Fitting a minibinder to a DUF5062 protein

A tyrosine on one helix marks this site, with nonpolar side chains beside it and lysines nearby. The target is a DUF5062 domain-containing protein from Alteromonadaceae, possibly just one domain of it, and the binder has 66 residues.

Target: MKKLKNEQQLLKMAISVGETYAKNRGYDGFSQTMGQKEKVEIIYRLLVNDKLITALGNDSEDLLSMKHRLAVWIKNKLPANHALLK

Starting binder: SPGNMSPEEFIRLMDRFEAGDPDAYEILRRLKPHLTPAMRRRLLAEGVSEERINQIMVYIIVYLEQ

This is the structural model for those sequences.
């Protein structure tokens, strides 16, 4: 799997944006003690359901691949001159 | 006025913004729109797809709510 430049920072942003999106969609199940794994899975499933990203293949739905898909999602929403894309 | 923008005007503004129009971005930055339930209902009534509305919500969060 080919990593993105600044992928960890992109993932952090994707989780933040995804959590806010989910709350705006009416989801209120995030807790302060919830780990990144669970947040990533919830956000991934919601974005697939809402057709904002395409689903991974059944054999490719591991946590690392979900994280990568979220980082790619945010990368594609940022302007080309954004610091995280330099 | 931000509270009186029609659904059509809002969609055109978002289309300009997504196309990279800096004037549209500046308008949105000053307006700081929220996609309220009322505006969501109006957009749906105008035939805007739920998918498009959700895309717009993401752009608002990424660029305006930071």
């Amino acid at each position: 799997m080919k990593k993105l430049k600044n992928e960890q920072q992109l993932l952090k942003m994707a989780i933040s944006v995804g959590e806010t999106y989910a709350k705006n969609r009416g989801y209120d199940g995030f807790s302060q003690t919830m780990g990144q794994k669970e947040k990533v899975e919830i956000i991934y499933r919601l974005l697939v359901n809402d057709k904002l990203i395409t689903a991974l293949g059944n054999d490719s739905e591991d946590l690392l691949s979900m994280k990568h898909r979220l980082a790619v999602w945010i990368k594609n929403k940022l302007p080309a001159n954004h610091a995280l894309l330099k | 006025s931000p509270g009186n923008m029609s659904p059509e005007e809002f969609i055109r503004l978002m289309d300009r913004f997504e196309a990279g129009d800096p004037d549209a971005y500046e308008i949105l930055r000053r307006l700081k729109p929220h996609l309220t339930p009322a505006m969501r209902r109006r957009l749906l009534a105008e035939g805007v797809s739920e998918e498009r509305i959700n895309q717009i919500m993401v752009y608002i969060i990424v660029y305006l709510e930071q």

All structures and outcomes here are computed predictions, not measurements. The binder starts with its fourth helix lying across that tyrosine, target Y21. Each variant makes swaps in the incumbent, the best design so far, and is compared with it.

Binder N54 hydrogen-bonds to target Y21 and touches L52, binder Y59 meets target K77, and binder I61 covers target V17, T20 and Y21. With N54M, Y59L and I61L, is the predicted hold firmer?

Result: No, far less firm, with no reliable pose. Methionine cannot replace asparagine's hydrogen bond, which may contribute.

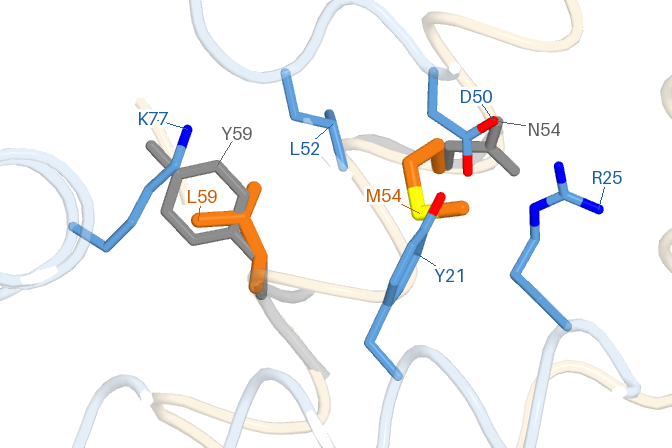
N54M and Y59L, overlaid on the earlier pose near target Y21, L52 and K77, with old side chains gray, new ones orange and target residues blue. In every panel, a dashed line is a polar contact in that particular model; the text follows the consensus of the predictions, so the two can differ.

Binder V58 nestles against target Y21, W73 and K77. Binder Y59 and Y63 also meet target K77, with Y63 bonding to its backbone and touching P79. V58F, Y59W and Y63Q: keep or toss?

Result: Toss; predicted binding is much worse and the placement uncertain. The larger rings may crowd the site.

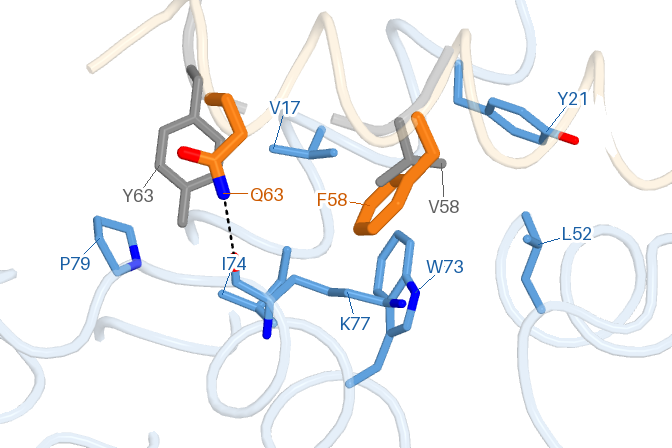
V58F and Y63Q near target Y21, W73, K77 and P79.

Binder L35 and E46 have no lasting target contact, while Y63 has its backbone bond. Do L35I, E46A and Y63F compromise binding?

Result: They don't; predicted binding strengthens, and all three carry forward. F63 loses the hydrogen bond but still touches target K77 and P79. The contacts don't explain the gain.

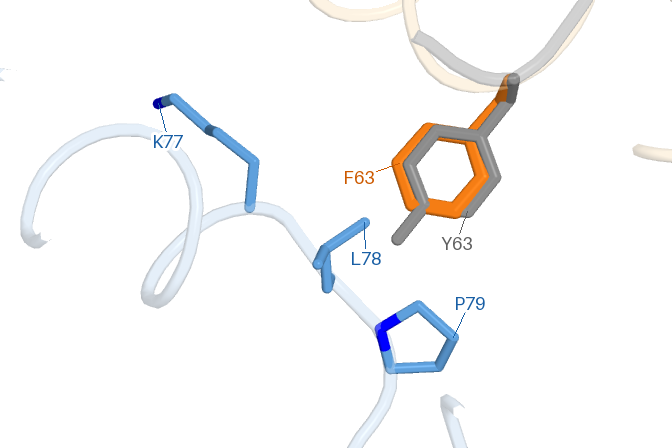
Y63F beside target K77, L78 and P79.

F63L replaces that ring against target K77 and P79 with a smaller side chain. Stronger or weaker?

Result: Stronger in the prediction, so L63 joins the incumbent. It has no steady contact itself, but binder E65 gains hydrogen bonds to target S16 and T20, and binder Q66 to target H82. Perhaps the helix end settles differently.

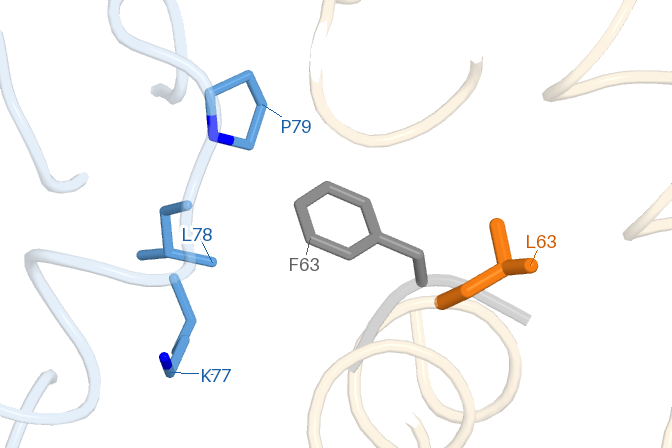
F63L beside target K77, L78 and P79.

Binder E51 rests against target K51, binder I61 against target V17, T20 and Y21, and binder V62 against target V17. Would E51W, I61T and V62F tighten the modelled grip?

Result: No, it is far looser, and no dependable pose emerges. Threonine may be too polar for the patch that isoleucine covers, though the other swaps could be responsible.

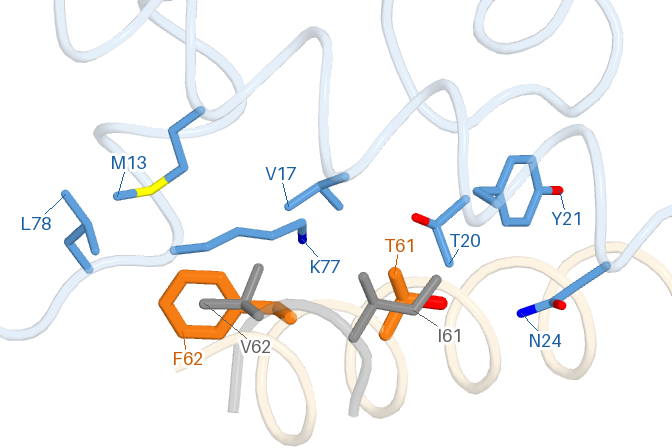
I61T and V62F near target V17, T20, Y21 and L78.

Binder R40 sits near the like-charged target R25, binder Q55 touches target L52, and I61 covers its usual patch. R40Y, Q55F and I61R: keep or toss?

Result: Toss; computed binding falls sharply, without a trustworthy pose. Putting a charge against target V17 and Y21 could outweigh any relief from repulsion.

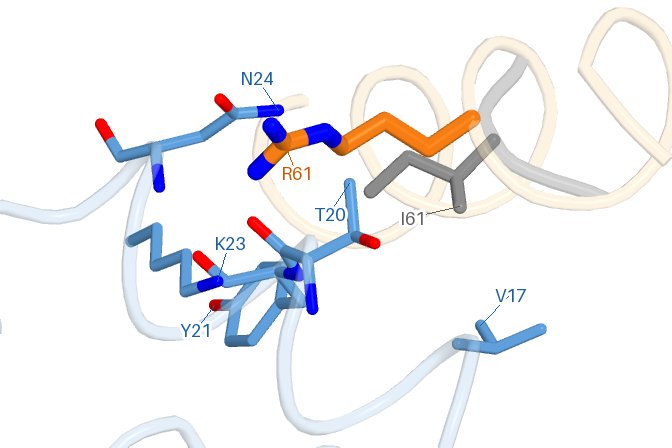
I61R, overlaid on the earlier pose near target V17, T20 and Y21.

Binder N54 bonds to target Y21 and now touches D50 as well as L52. Binder Q55 meets target L52, and binder Y59 target K77. Do N54Q, Q55R and Y59I compromise binding?

Result: Yes, severely in the model, which cannot place the binder with confidence. Glutamine keeps the amide but may overreach, and arginine adds positive charge near target lysines.

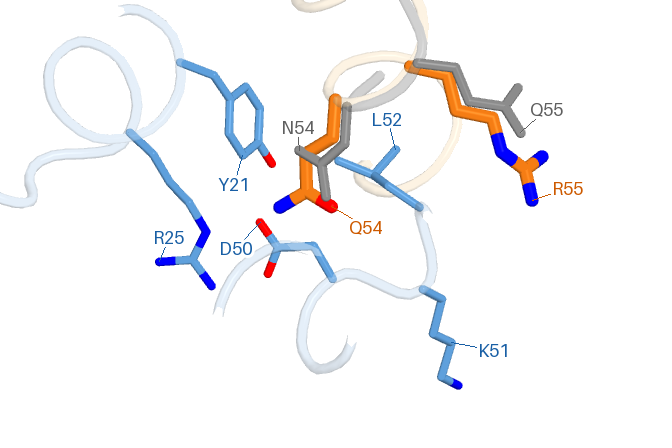
N54Q and Q55R near target Y21, K51 and L52.

E51R, N54D and V62N change the binder residues meeting target K51, Y21 and V17, respectively. Stronger or weaker?

Result: Much weaker by prediction, with the pose unresolved. Each is a plausible mismatch: arginine near target K51, aspartate near target D50, and a polar amide against valine.

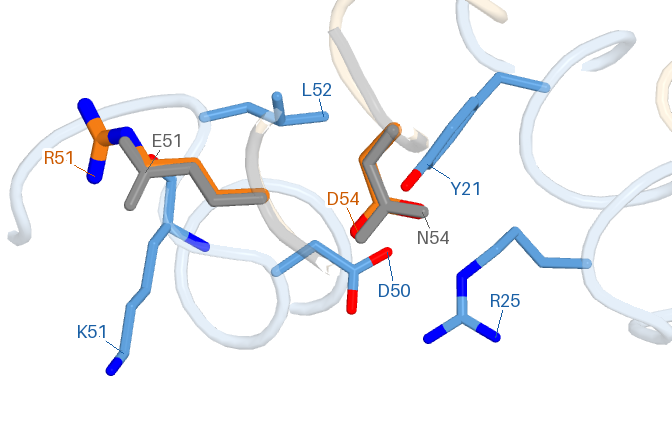
N54D and E51R, overlaid on the earlier pose near target Y21, D50 and K51.

Binder E51 touches target K51, binder V58 meets target Y21, W73 and K77, and binder V62 meets target V17. Would E51Q, V58A and V62L give a firmer predicted hold?

Result: No, about as firm as before, so the incumbent stays. Q51 bonds to the backbone of target K51. A58 retains only target Y21, while L62 spreads across target M13, V17, K77 and L78. Gains and losses may cancel.

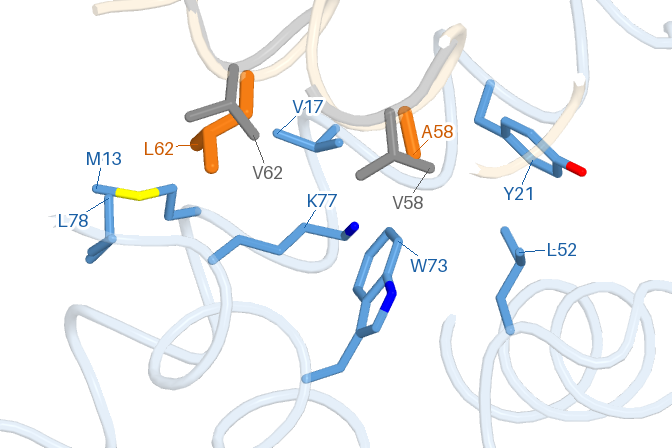
V58A and V62L among target M13, V17, Y21, W73 and L78.

Binder N54 bonds to target Y21, binder I61 leans on that same ring, and binder E65 bonds to target S16 and T20. N54H, I61V and E65F: keep or toss?

Result: Either; predicted binding is about level, and the incumbent stands. H54 touches target R25, D50 and L52, V61 keeps target V17 and T20, and F65 lies against target S16 and V17. New packing may offset the lost hydrogen bonds, so the bond to Y21 appears replaceable.

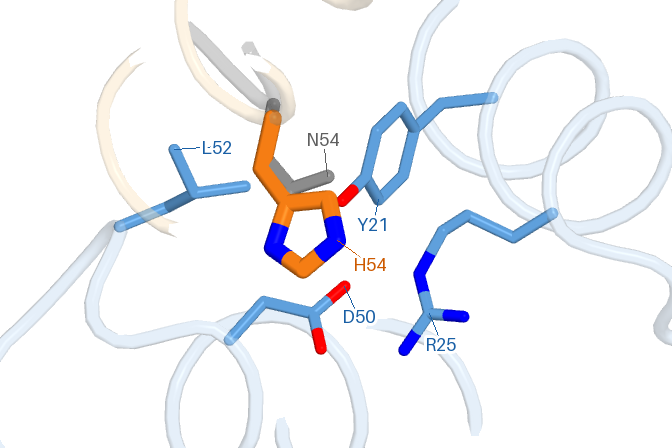
N54H near target Y21, R25, D50 and L52.

Binder R30 and P33, on the second helix, have no steady target contact, and neither does L63. Do R30E, P33E and L63Y compromise binding?

Result: They don't; modelled binding improves, and this becomes the incumbent. Y63 touches target P79, binder V62 adds target K77 and L78, and binder Q66 meets target V17, although the hydrogen bonds from binder E65 and Q66 disappear. The glutamates make no steady contact but might suit a lysine-rich target from a distance. No single swap can take the credit.

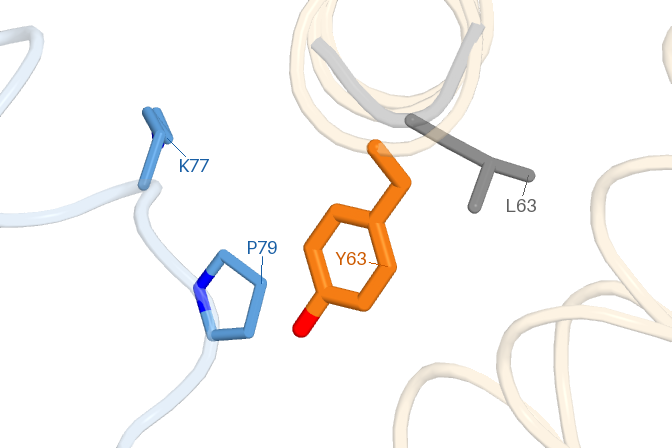
L63Y beside target K77 and P79.

E51L, N54D and Y59F alter the binder residues against target K51, Y21 and K77, respectively. Stronger or weaker?

Result: Far weaker in the prediction, with no convincing pose. Aspartate again accompanies a large loss, perhaps through repulsion from target D50, but it is never tested alone.

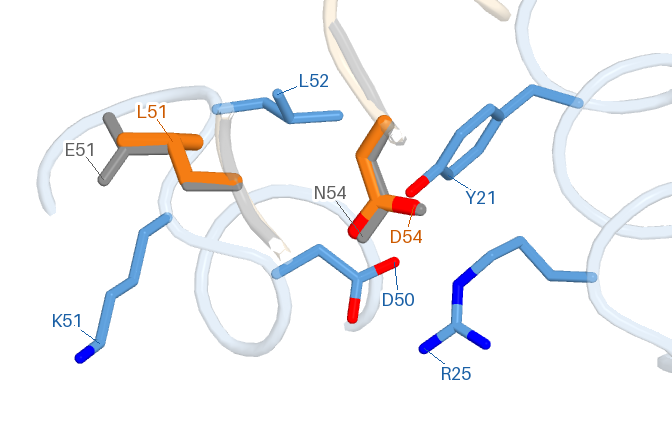
N54D and E51L, overlaid on the earlier pose near target Y21, D50 and K51.

Binder N54 bonds to target Y21, binder Y59 rests on target K77, and binder E65 only grazes target T20. Would N54M, Y59Q and E65Q make the computed hold firmer?

Result: No, much less firm. The binder shifts: M54 meets target Y21 and W73, Q59 meets target P79, and Q65 brushes target S16. Binder residues 35 to 37 reach target N24, but binder V58 leaves target Y21, suggesting a poorer central fit.

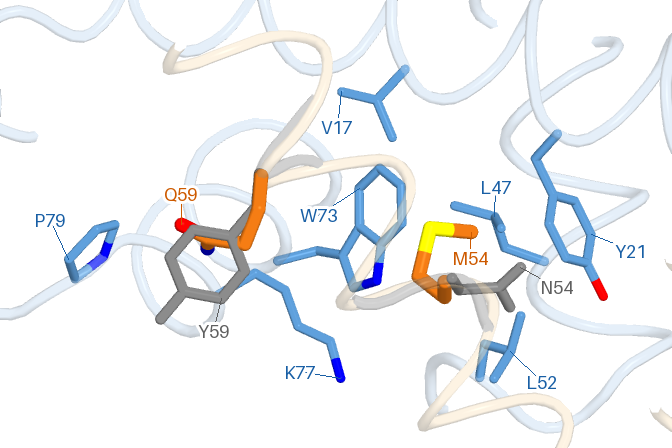
N54M and Y59Q near target Y21, W73 and P79, with the old binder overlaid on the new pose.

Besides N54 at target Y21, binder M57 spans target Y21, N24 and R25, and binder V62 touches target V17, K77 and L78. N54H, M57L and V62F: keep or toss?

Result: Toss; predicted binding worsens greatly. H54 touches target Y21 without the hydrogen bond, and L57 falls short of target R25. F62 reaches target M13 and I74 but leaves V17. Since H54 is tolerated in an earlier variant, suspicion leans toward the bulky ring or the shorter leucine.

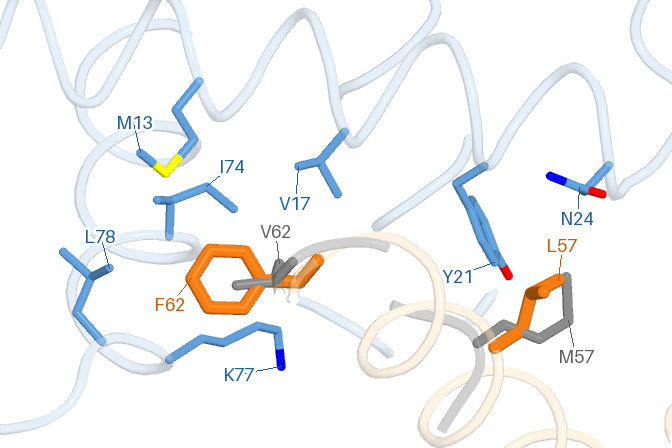
V62F and M57L near target M13, V17, Y21, N24 and I74.

Binder Y63 lies against target P79. Does Y63F, which removes only its hydroxyl, compromise binding?

Result: Yes, predicted binding drops. F63 still touches target P79 and binder E50 gains a salt bridge to target R25, but binder V62 loses target L78. The same swap belongs to an earlier gain, so the preference here probably depends on the rest of the binder.

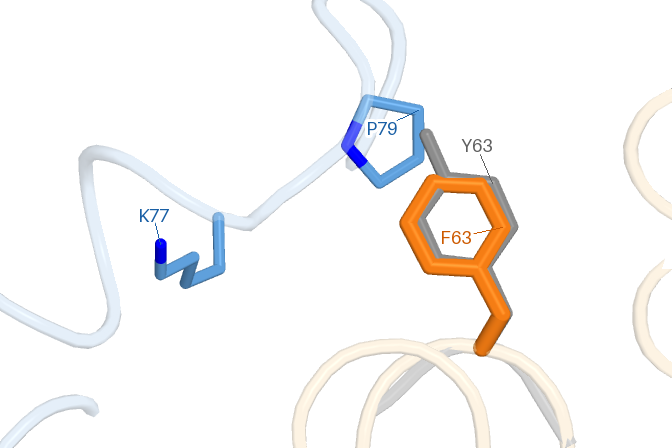
Y63F beside target K77 and P79.

Binder Y59 rests against target K77, and Y59F takes away its hydroxyl. Stronger or weaker?

Result: Weaker, the model predicts. F59 has no lasting contact, and binder M57 loses target R25. The polar tip may help hold the ring beside the lysine.

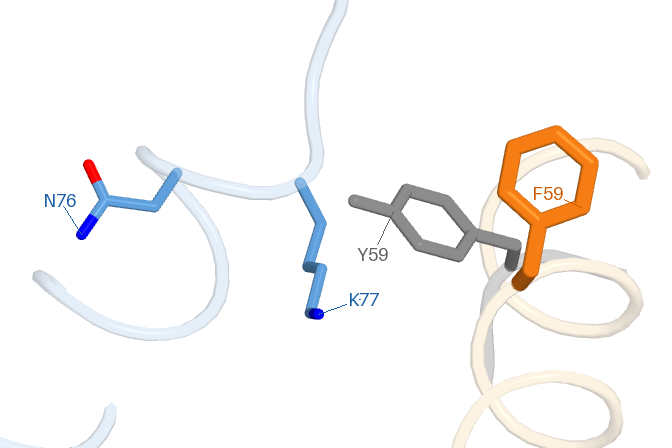
Y59F near target N76 and K77.

Binder D15 and I60 make no steady target contact, and E65 skims target T20. Would D15E, I60M and E65M firm up the predicted hold?

Result: No, it is far less firm. None of the new side chains engages the target steadily. Binder Y63 bonds to the backbone of target K77, while binder V62 loses target L78. These small changes hardly explain so large a drop.

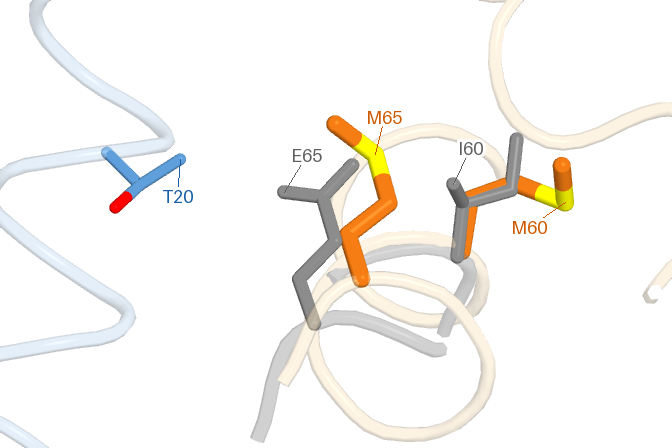
E65M and I60M, shown with target T20.

The best design is the variant that introduces R30E, P33E and L63Y: SPGNMSPEEFIRLMDRFEAGDPDAYEILRELKEHITPAMRRRLLAAGVSEERINQIMVYIIVYLEQ

Its modelled interface is confident, and its predicted binding is far better than the start's. With Y63 restored, it differs only by R30E, P33E, L35I and E46A, none in steady contact with the target. They may act through the binder's shape or overall charge.

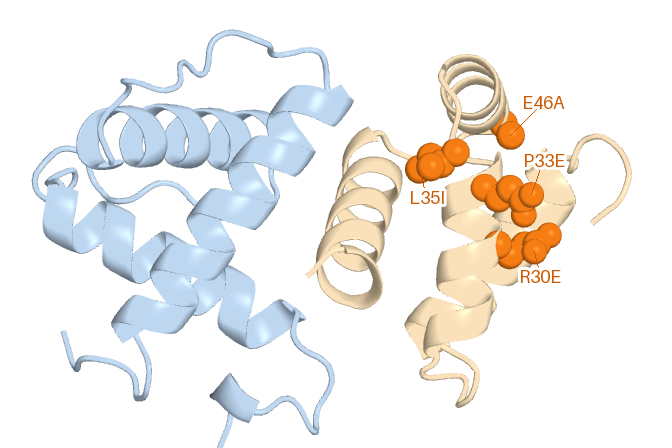
The final complex, with the target pale blue, the binder pale orange and side chains that differ from the start as orange spheres.

The predictions favor a binder helix with modest nonpolar side chains across target V17, Y21, W73 and L78: valine at binder positions 58 and 62, isoleucine at 61, and a long methionine at 57. At the edges they favor N54 bonding to target Y21, Y59 against target K77 and, in the final setting, Y63 against target P79. Histidine at 54, alanine at 58, valine at 61 and leucine at 62 are tolerated in particular combinations.

The predictions argue against removing either tyrosine's hydroxyl from the final design. More tentatively, since these swaps only appear in groups, they disfavor aromatic bulk at binder positions 58 and 62, polar or charged residues at 61 and 62, and aspartate or methionine at 54.